The binder covers a helical surface of a DUF1311 domain-containing protein from Flavobacterium, where hydrophobic side chains lie among charged and polar ones. It is a minibinder of 72 residues. Every structure and binding effect described here is a computer prediction, and none has been measured.

Target sequence: MKYILLLAFSLFSFISYSQDNTTSNYSIDVELKECIKLSEGIDAEIVKCELNAAEAWDGELNKYYKQLMGVLNPEQQKALKESQRQWIIYKDMEGSFLSQFYGKQKGSMWRVVSANRVKEIIKTRALELKEYYEIQQSF

Starting binder sequence: MSEAEKLMEKAEELLAEMKASGNPFARKKARKYDSFAEQYLEAEEAGDTAKMDIKLLDMEAFYEVMQIIKNQ

In silico complex, binder last:
């Protein structure tokens, strides 16, 4: 049973309801912290941790997108699809910018910063879609 | 024709151009488009309509990315 789902649906009335949403109780975040701890400060290993977390958040994003599409009317579905297409483009272009911005810097820490930023972009969108689904269910 | 078939037909010339480009960014985006198209076809064979929808959206986005690069 998911802490977030239970808490979010038991009390409809406020977006910032649960500290679980703000305290990073998500299993993906917990696993990321453990992965980083096991990396023992090796930047290449931390990058792998961040990329794995990004992949996991992408899976959550796709799940919430499907759930949300399943409860929207056709006009809303078209609008969400268009919004999501633009988000995919934004994410790709931001990744290209980060590569250019950090790519000439010496030191592997900048690869960690870049990977973390990409993971955060995906996590943020996944949680936005989850919130839209929860709001739709409250109408 | 399915929406994916319409897109693949529409994208054919641009995709070939990006793959042949001397611009490494163009080639990279073309490879991403191909990867998404391959994943779409795999999902279709598996009957996974949810994954088909996701990968079609990725293909549509990267078709637009390739168009942006061409117009630069």
């Amino acid at each position: 049973m998911k802490y977030i789902l239970l808490l979010a649906f038991s009390l409809f009335s406020f977006i910032s309801y649960s500290q679980d949403n703000t305290t990073s109780n998500y299993s993906i975040d917990v696993e990321l912290k453990e992965c980083i701890k096991l990396s023992e400060g090796i930047d290449a290993e931390i990058v792998k941790c961040e990329l794995n977390a990004a992949e996991a958040w992408d899976g959550e994003l796709n799940k919430y997108y499907k759930q949300l599409m399943g409860v929207l009317n056709p006009e809303q579905q078209k609008a969400l699809k268009e919004s999501q297409r633009q988000w995919i483009i934004y994410k790709d272009m931001e990744g290209s910018f980060l590569s250019q911005f950090y790519g000439k810097q010496k030191g592997s820490m900048w690869r960690v910063v870049s990977a973390n930023r990409v993971k955060e972009i995906i996590k943020t969108r996944a949680l936005e879609l989850k919130e839209y689904y929860e709001i739709q269910q409250s109408f | 024709m399915s929406e994916a078939e319409k897109l693949m037909e529409k994208a054919e010339e641009l995709l070939a151009e990006m793959k042949a480009s001397g611009n490494p960014f163009a080639r990279k985006k073309a490879r991403k488009y191909d990867s998404f198209a391959e994943q779409y076809l795999e999902a279709e064979e598996a009957g996974d309509t949810a994954k088909m929808d996701i990968k079609l959206l990725d293909m549509e986005a990267f078709y637009e990315v390739m168009q942006i690069i061409k117009n630069q």

At the outset, the binder's third helix runs across target N62, K66, K81, Q84, R85, I88, I89, D92 and M93, while its second helix reaches D92 and S96. Each step mutates the running best and is compared with it.

What happens with K to Y at position 29, Q to S at position 39 and Y to F at position 40? The design ranks far lower, and no reliable complex emerges. Binder K29 loses the charge behind its salt bridge to target D92, but the other two residues, which lack steady target contacts, could also matter through the fold.

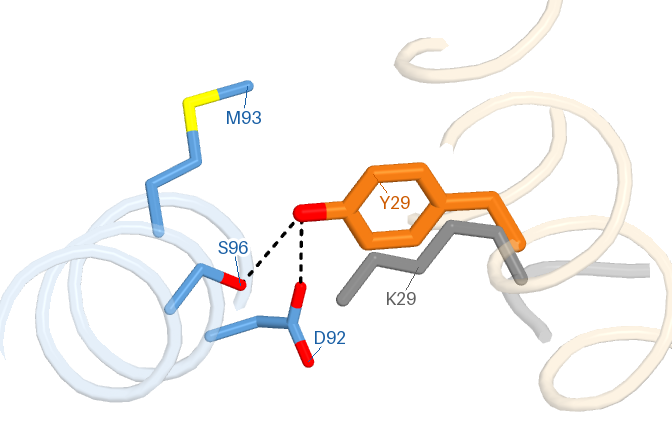
K to Y at position 29 near target D92, M93 and S96, with the old side chain gray, the new one orange and target residues blue. Each close-up shows one of several predicted models, with close polar atoms joined by dashes; only those that persist from model to model count as bonds in the text.

How does the third helix take A to M at position 61 with V to K at position 65? Predicted affinity decreases sharply, and the binder's placement becomes uncertain. Binder A61 rests against target I88, and V65 against I89 and M93, so added bulk or charge may disrupt this hydrophobic patch.

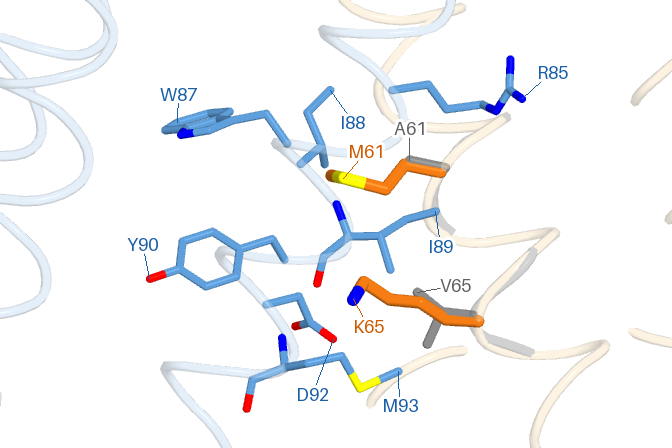
A to M at position 61 and V to K at position 65, laid onto the earlier pose near target I88, I89 and M93.

And A to V at position 61 alone? This ranks far lower, without a dependable binding pose. Valine is larger than alanine and less suited to helices, so the spot facing target I88 probably needs a small residue.

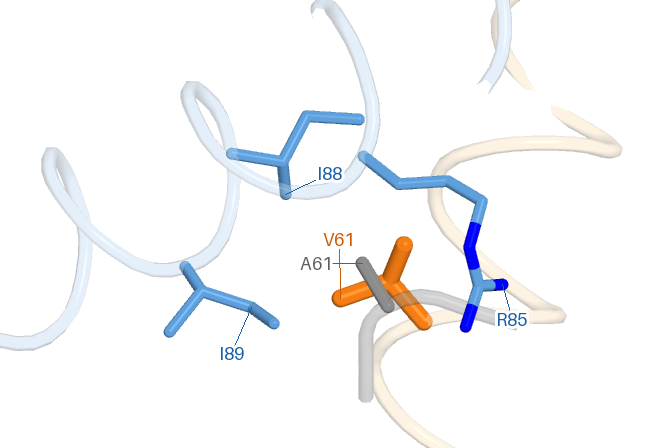
A to V at position 61, near target R85, I88 and I89.

What follows from K to E at position 29 with E to D at position 60? Predicted affinity increases, and this becomes the running best. Position 60 trades a salt bridge to target K81 for one to R85, while binder E3 picks up K81. Binder E29 replaces a salt bridge to target D92 with a like-charge pairing. The new bridges may outweigh that, though neither mutation can be credited alone.

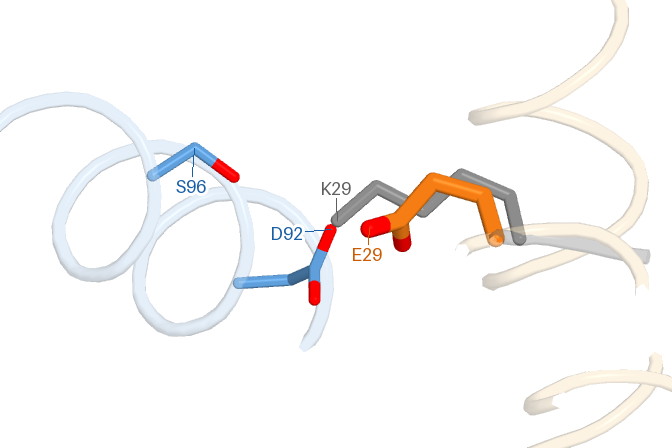
K to E at position 29, near target D92 and S96.

How do A to E at position 16, L to N at position 57 and D to E at position 60 fare? They rank far lower, with no convincing complex. Binder L57 nestles among target Y65, K81, Q84, R85 and I88, where polar asparagine is probably a poor substitute. Position 16 has no steady target contact, and E60 is the starting residue.

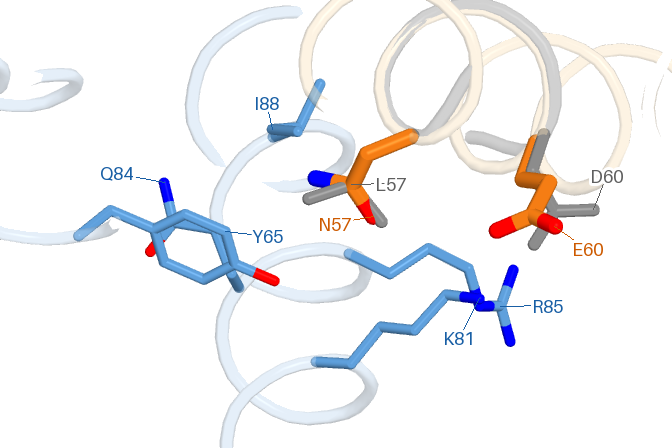
L to N at position 57 and D to E at position 60, laid onto the earlier pose near target K81, R85 and I88.

What about E to A at position 3, F to W at position 25 and E to A at position 64? Predicted affinity decreases steeply, and the pose is unresolved. The alanines remove acids paired with target K81 and R85, a plausible cost, while tryptophan enlarges a residue that only grazes target S96.

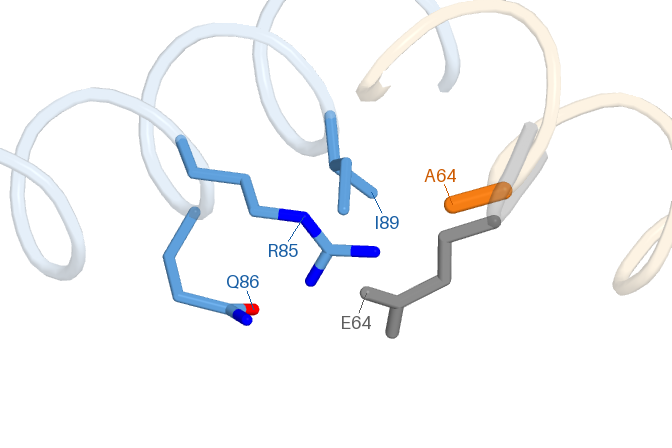
E to A at position 64, near target R85, Q86 and I89.

Where do A to S at position 50, K to L at position 51 and F to M at position 62 lead? The design ranks higher and takes over as the running best. Binder S50 stays against target K66, L51 brushes it, and M62 keeps D92 while giving up I88. Binder I54 gains target Y65, though E3 loses K81. The helix may sit more snugly, but the individual contributions are unknown.

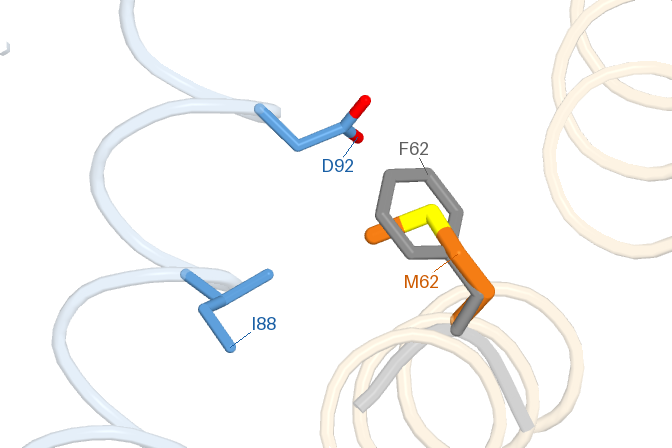
F to M at position 62, near target I88 and D92.

What comes of L to D at position 57, E to D at position 64 and I to Y at position 68? A large decrease in predicted affinity follows, with no trustworthy pose. Burying a charge where binder L57 sits is probably costly. The other mutations shorten the partner of target R85 and enlarge that of M93.

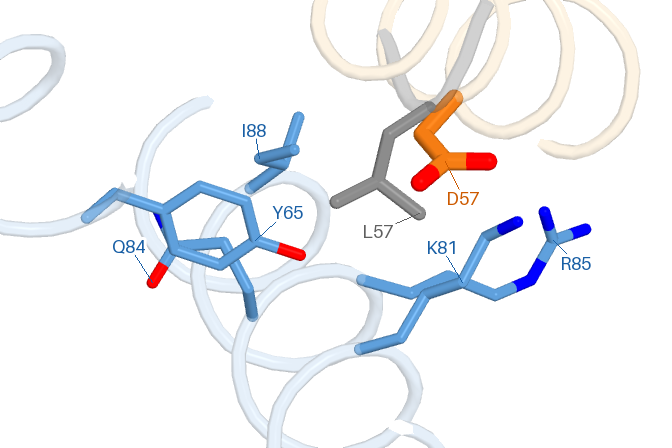
L to D at position 57, near target K81, Q84, R85 and I88.

Does D to E at position 48, in a binder loop, matter? Predicted affinity is essentially unchanged, and D48 stays. Its faint contact with target K66 disappears, as does that of binder I54 with K66, suggesting some tolerance at this edge.

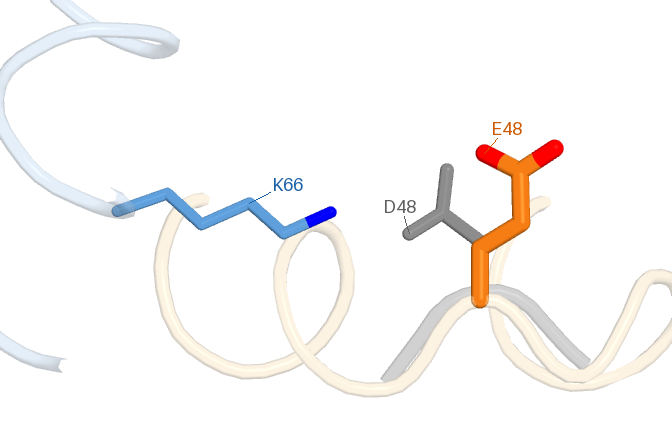
D to E at position 48, near target K66.

What is the effect of F to W at position 25, E to K at position 29 and L to A at position 57? The variant ranks far lower and cannot be placed reliably. K29 is the starting residue, so suspicion falls more on the larger ring near target S96 or the gap alanine would leave beside Q84 and I88.

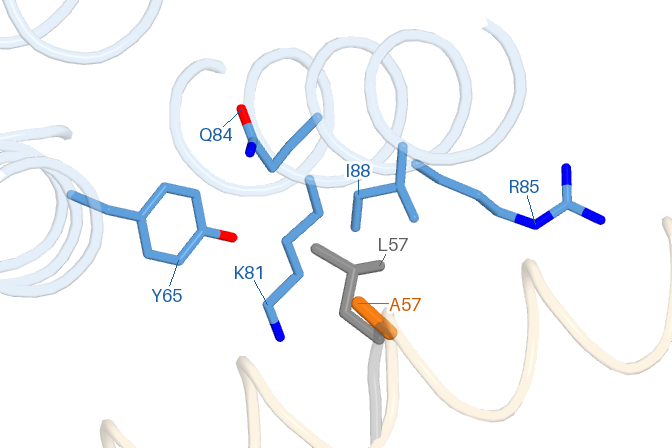
L to A at position 57, near target K81, Q84, R85 and I88.

How does the second helix respond to K to R at position 32? Predicted affinity decreases greatly. Binder R32 keeps the salt bridge to target D92 but comes close to positively charged target K91, and binder I54 loses target K66. Repulsion may contribute, even though the mutation conserves charge.

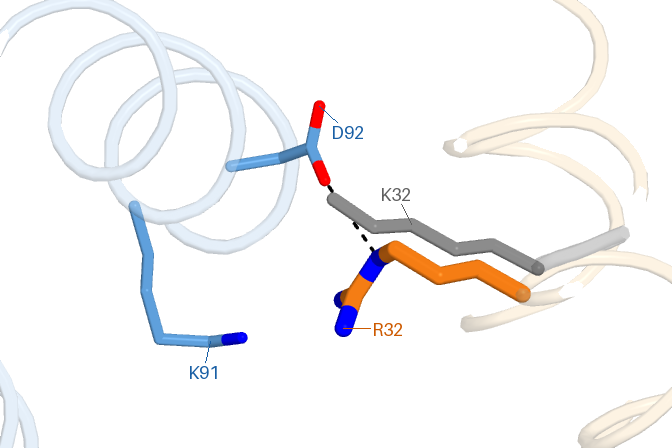
K to R at position 32, near target K91 and D92.

What does E to M at position 29 do by itself? It ranks lower. Methionine lies against target D92 and removes the like-charge pairing, while binder F25 gains target M93. However, binder K32 nears target K91 and I54 loses K66. Perhaps E29 helps position K32, but the contacts leave the cause open.

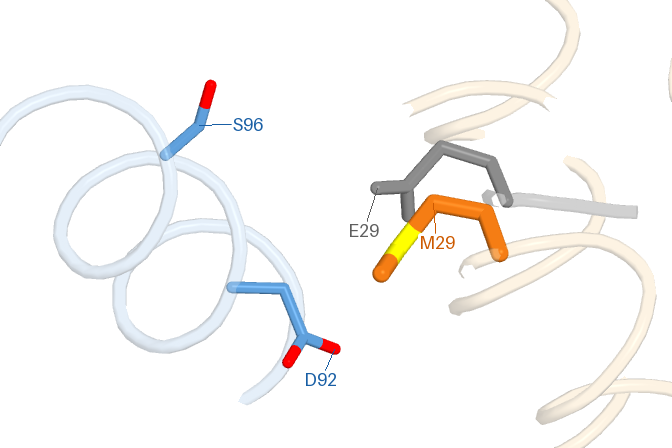
E to M at position 29, near target D92 and S96.

What results from S to N at position 50 with A to M at position 61? The design ranks far lower, and the binder shifts. Its M61 reaches target Y65, Q84 and I88, and its second helix gains contacts, but N50 leaves target K66 and I54 loses N62, Y65 and K66. Methionine may wedge that end of the helix away.

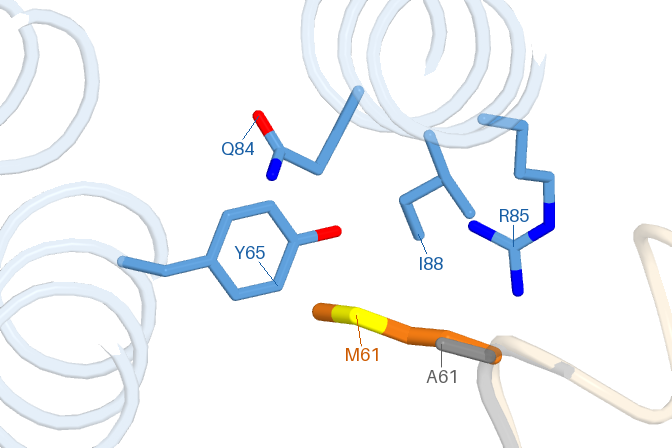
A to M at position 61 near target Y65, Q84 and I88, with the old binder laid onto the new pose.

How does F to N at position 25 fare? Predicted affinity increases, making this the running best. Binder F25 leans on target S96, whereas N25 has no steady target contact. A small polar residue may suit this rim better than an aromatic ring, although no new contact explains the gain.

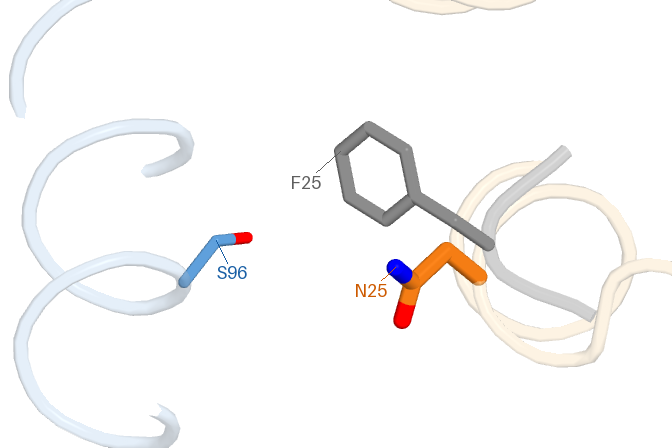
F to N at position 25, near target S96.

What about I to K at position 54, V to I at position 65 and I to L at position 68? Together they rank far lower. Binder K54 hydrogen-bonds to target N62 but loses K66, I65 adds contact with D92, and L68 only skims M93. Poorer hydrophobic fit may outweigh the additions.

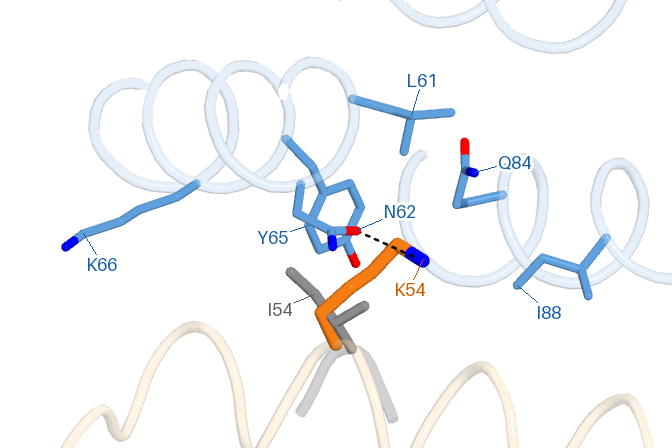
I to K at position 54, near target N62, Y65 and K66.

What happens with E to M at position 29, D to S at position 48 and E to D at position 64? Predicted affinity decreases substantially. Binder D64 still meets target R85 and I89, and N25 and S50 gain hydrogen bonds to target S96 and K66. But S48 forfeits the salt bridge D48 makes to K66 in the running best. That loss may add to the cost M29 shows alone.

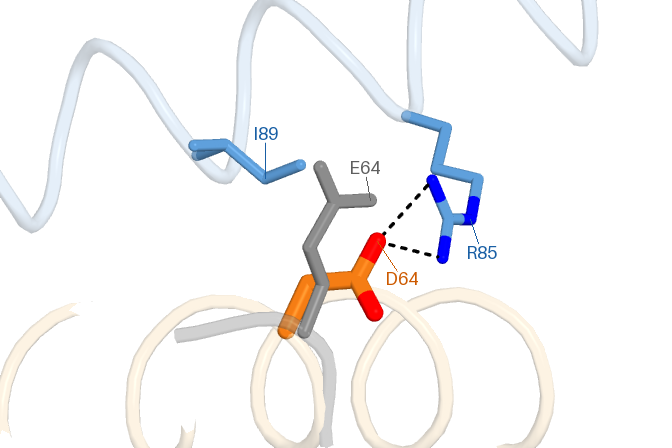
E to D at position 64, near target R85 and I89.

Where do S to V at position 50, K to L at position 55 and L to F at position 57 leave the design? It ranks far lower, lacking a credible pose. Phenylalanine may be too bulky for the niche beside target Q84 and I88, though the mutations near target K66 and N62 could share responsibility.

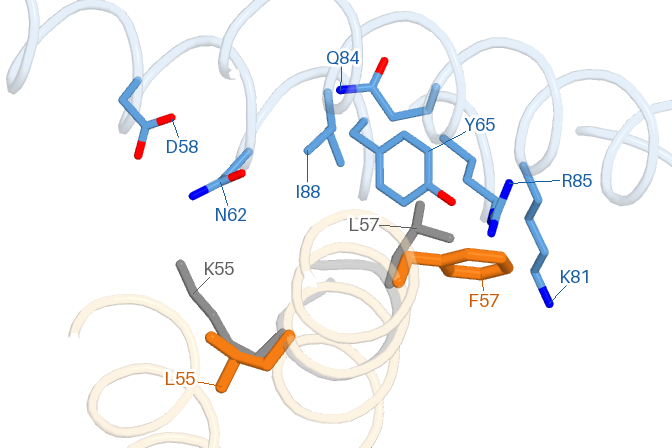
L to F at position 57 and K to L at position 55, near target N62, Q84 and I88.

What follows from L to Q at position 51, E to K at position 64 and V to A at position 65? There is a large decrease in predicted affinity. Binder K64 still touches target R85 but cannot form a salt bridge with it, and A65 loses target I89. Both probably hurt, while Q51 remains marginal to the interface.

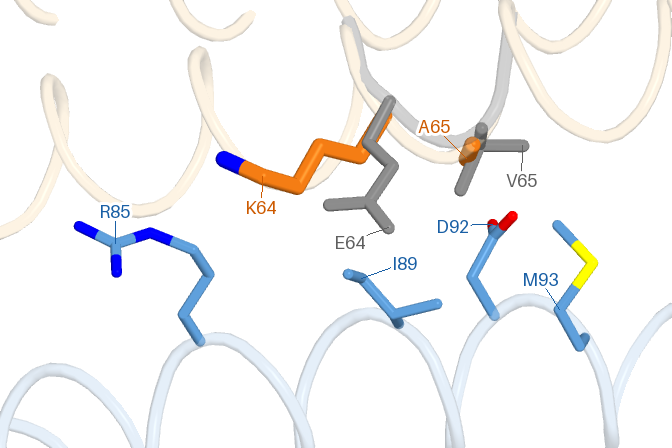
E to K at position 64 and V to A at position 65, near target R85, I89 and M93.

The best design overall carries N25, E29, S50, L51, D60 and M62. It ranks far higher than the start, and its interface is predicted with confidence.

Final binder sequence: MSEAEKLMEKAEELLAEMKASGNPNARKEARKYDSFAEQYLEAEEAGDTSLMDIKLLDMDAMYEVMQIIKNQ

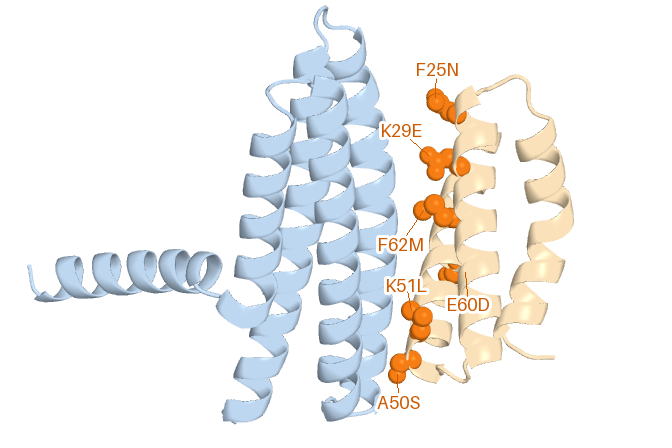
The whole final complex, with the target pale blue, the binder pale orange and side chains that differ from the start as orange spheres.

For this target, the predictions favor a helix with closely fitted hydrophobic side chains: binder I54 against target N62, Y65 and K66, L57 between K81 and I88, small A61 against I88, V65 against I89, and I68 against M93. Around these, they favor acidic binder residues at 60 and 64 for target R85, an acid at 48 near K66, and lysine at 32 for D92. Binder S50 and M62 complete the contact, with a small polar residue at 25 and glutamate retained at 29 despite its acidic neighbor on the target.

Single mutations argue against valine at 61, arginine at 32, methionine at 29 and phenylalanine at 25. Combined mutations suggest, less firmly, avoiding any replacement of L57, a charge at 54 or 65, and loss of the glutamate at 64.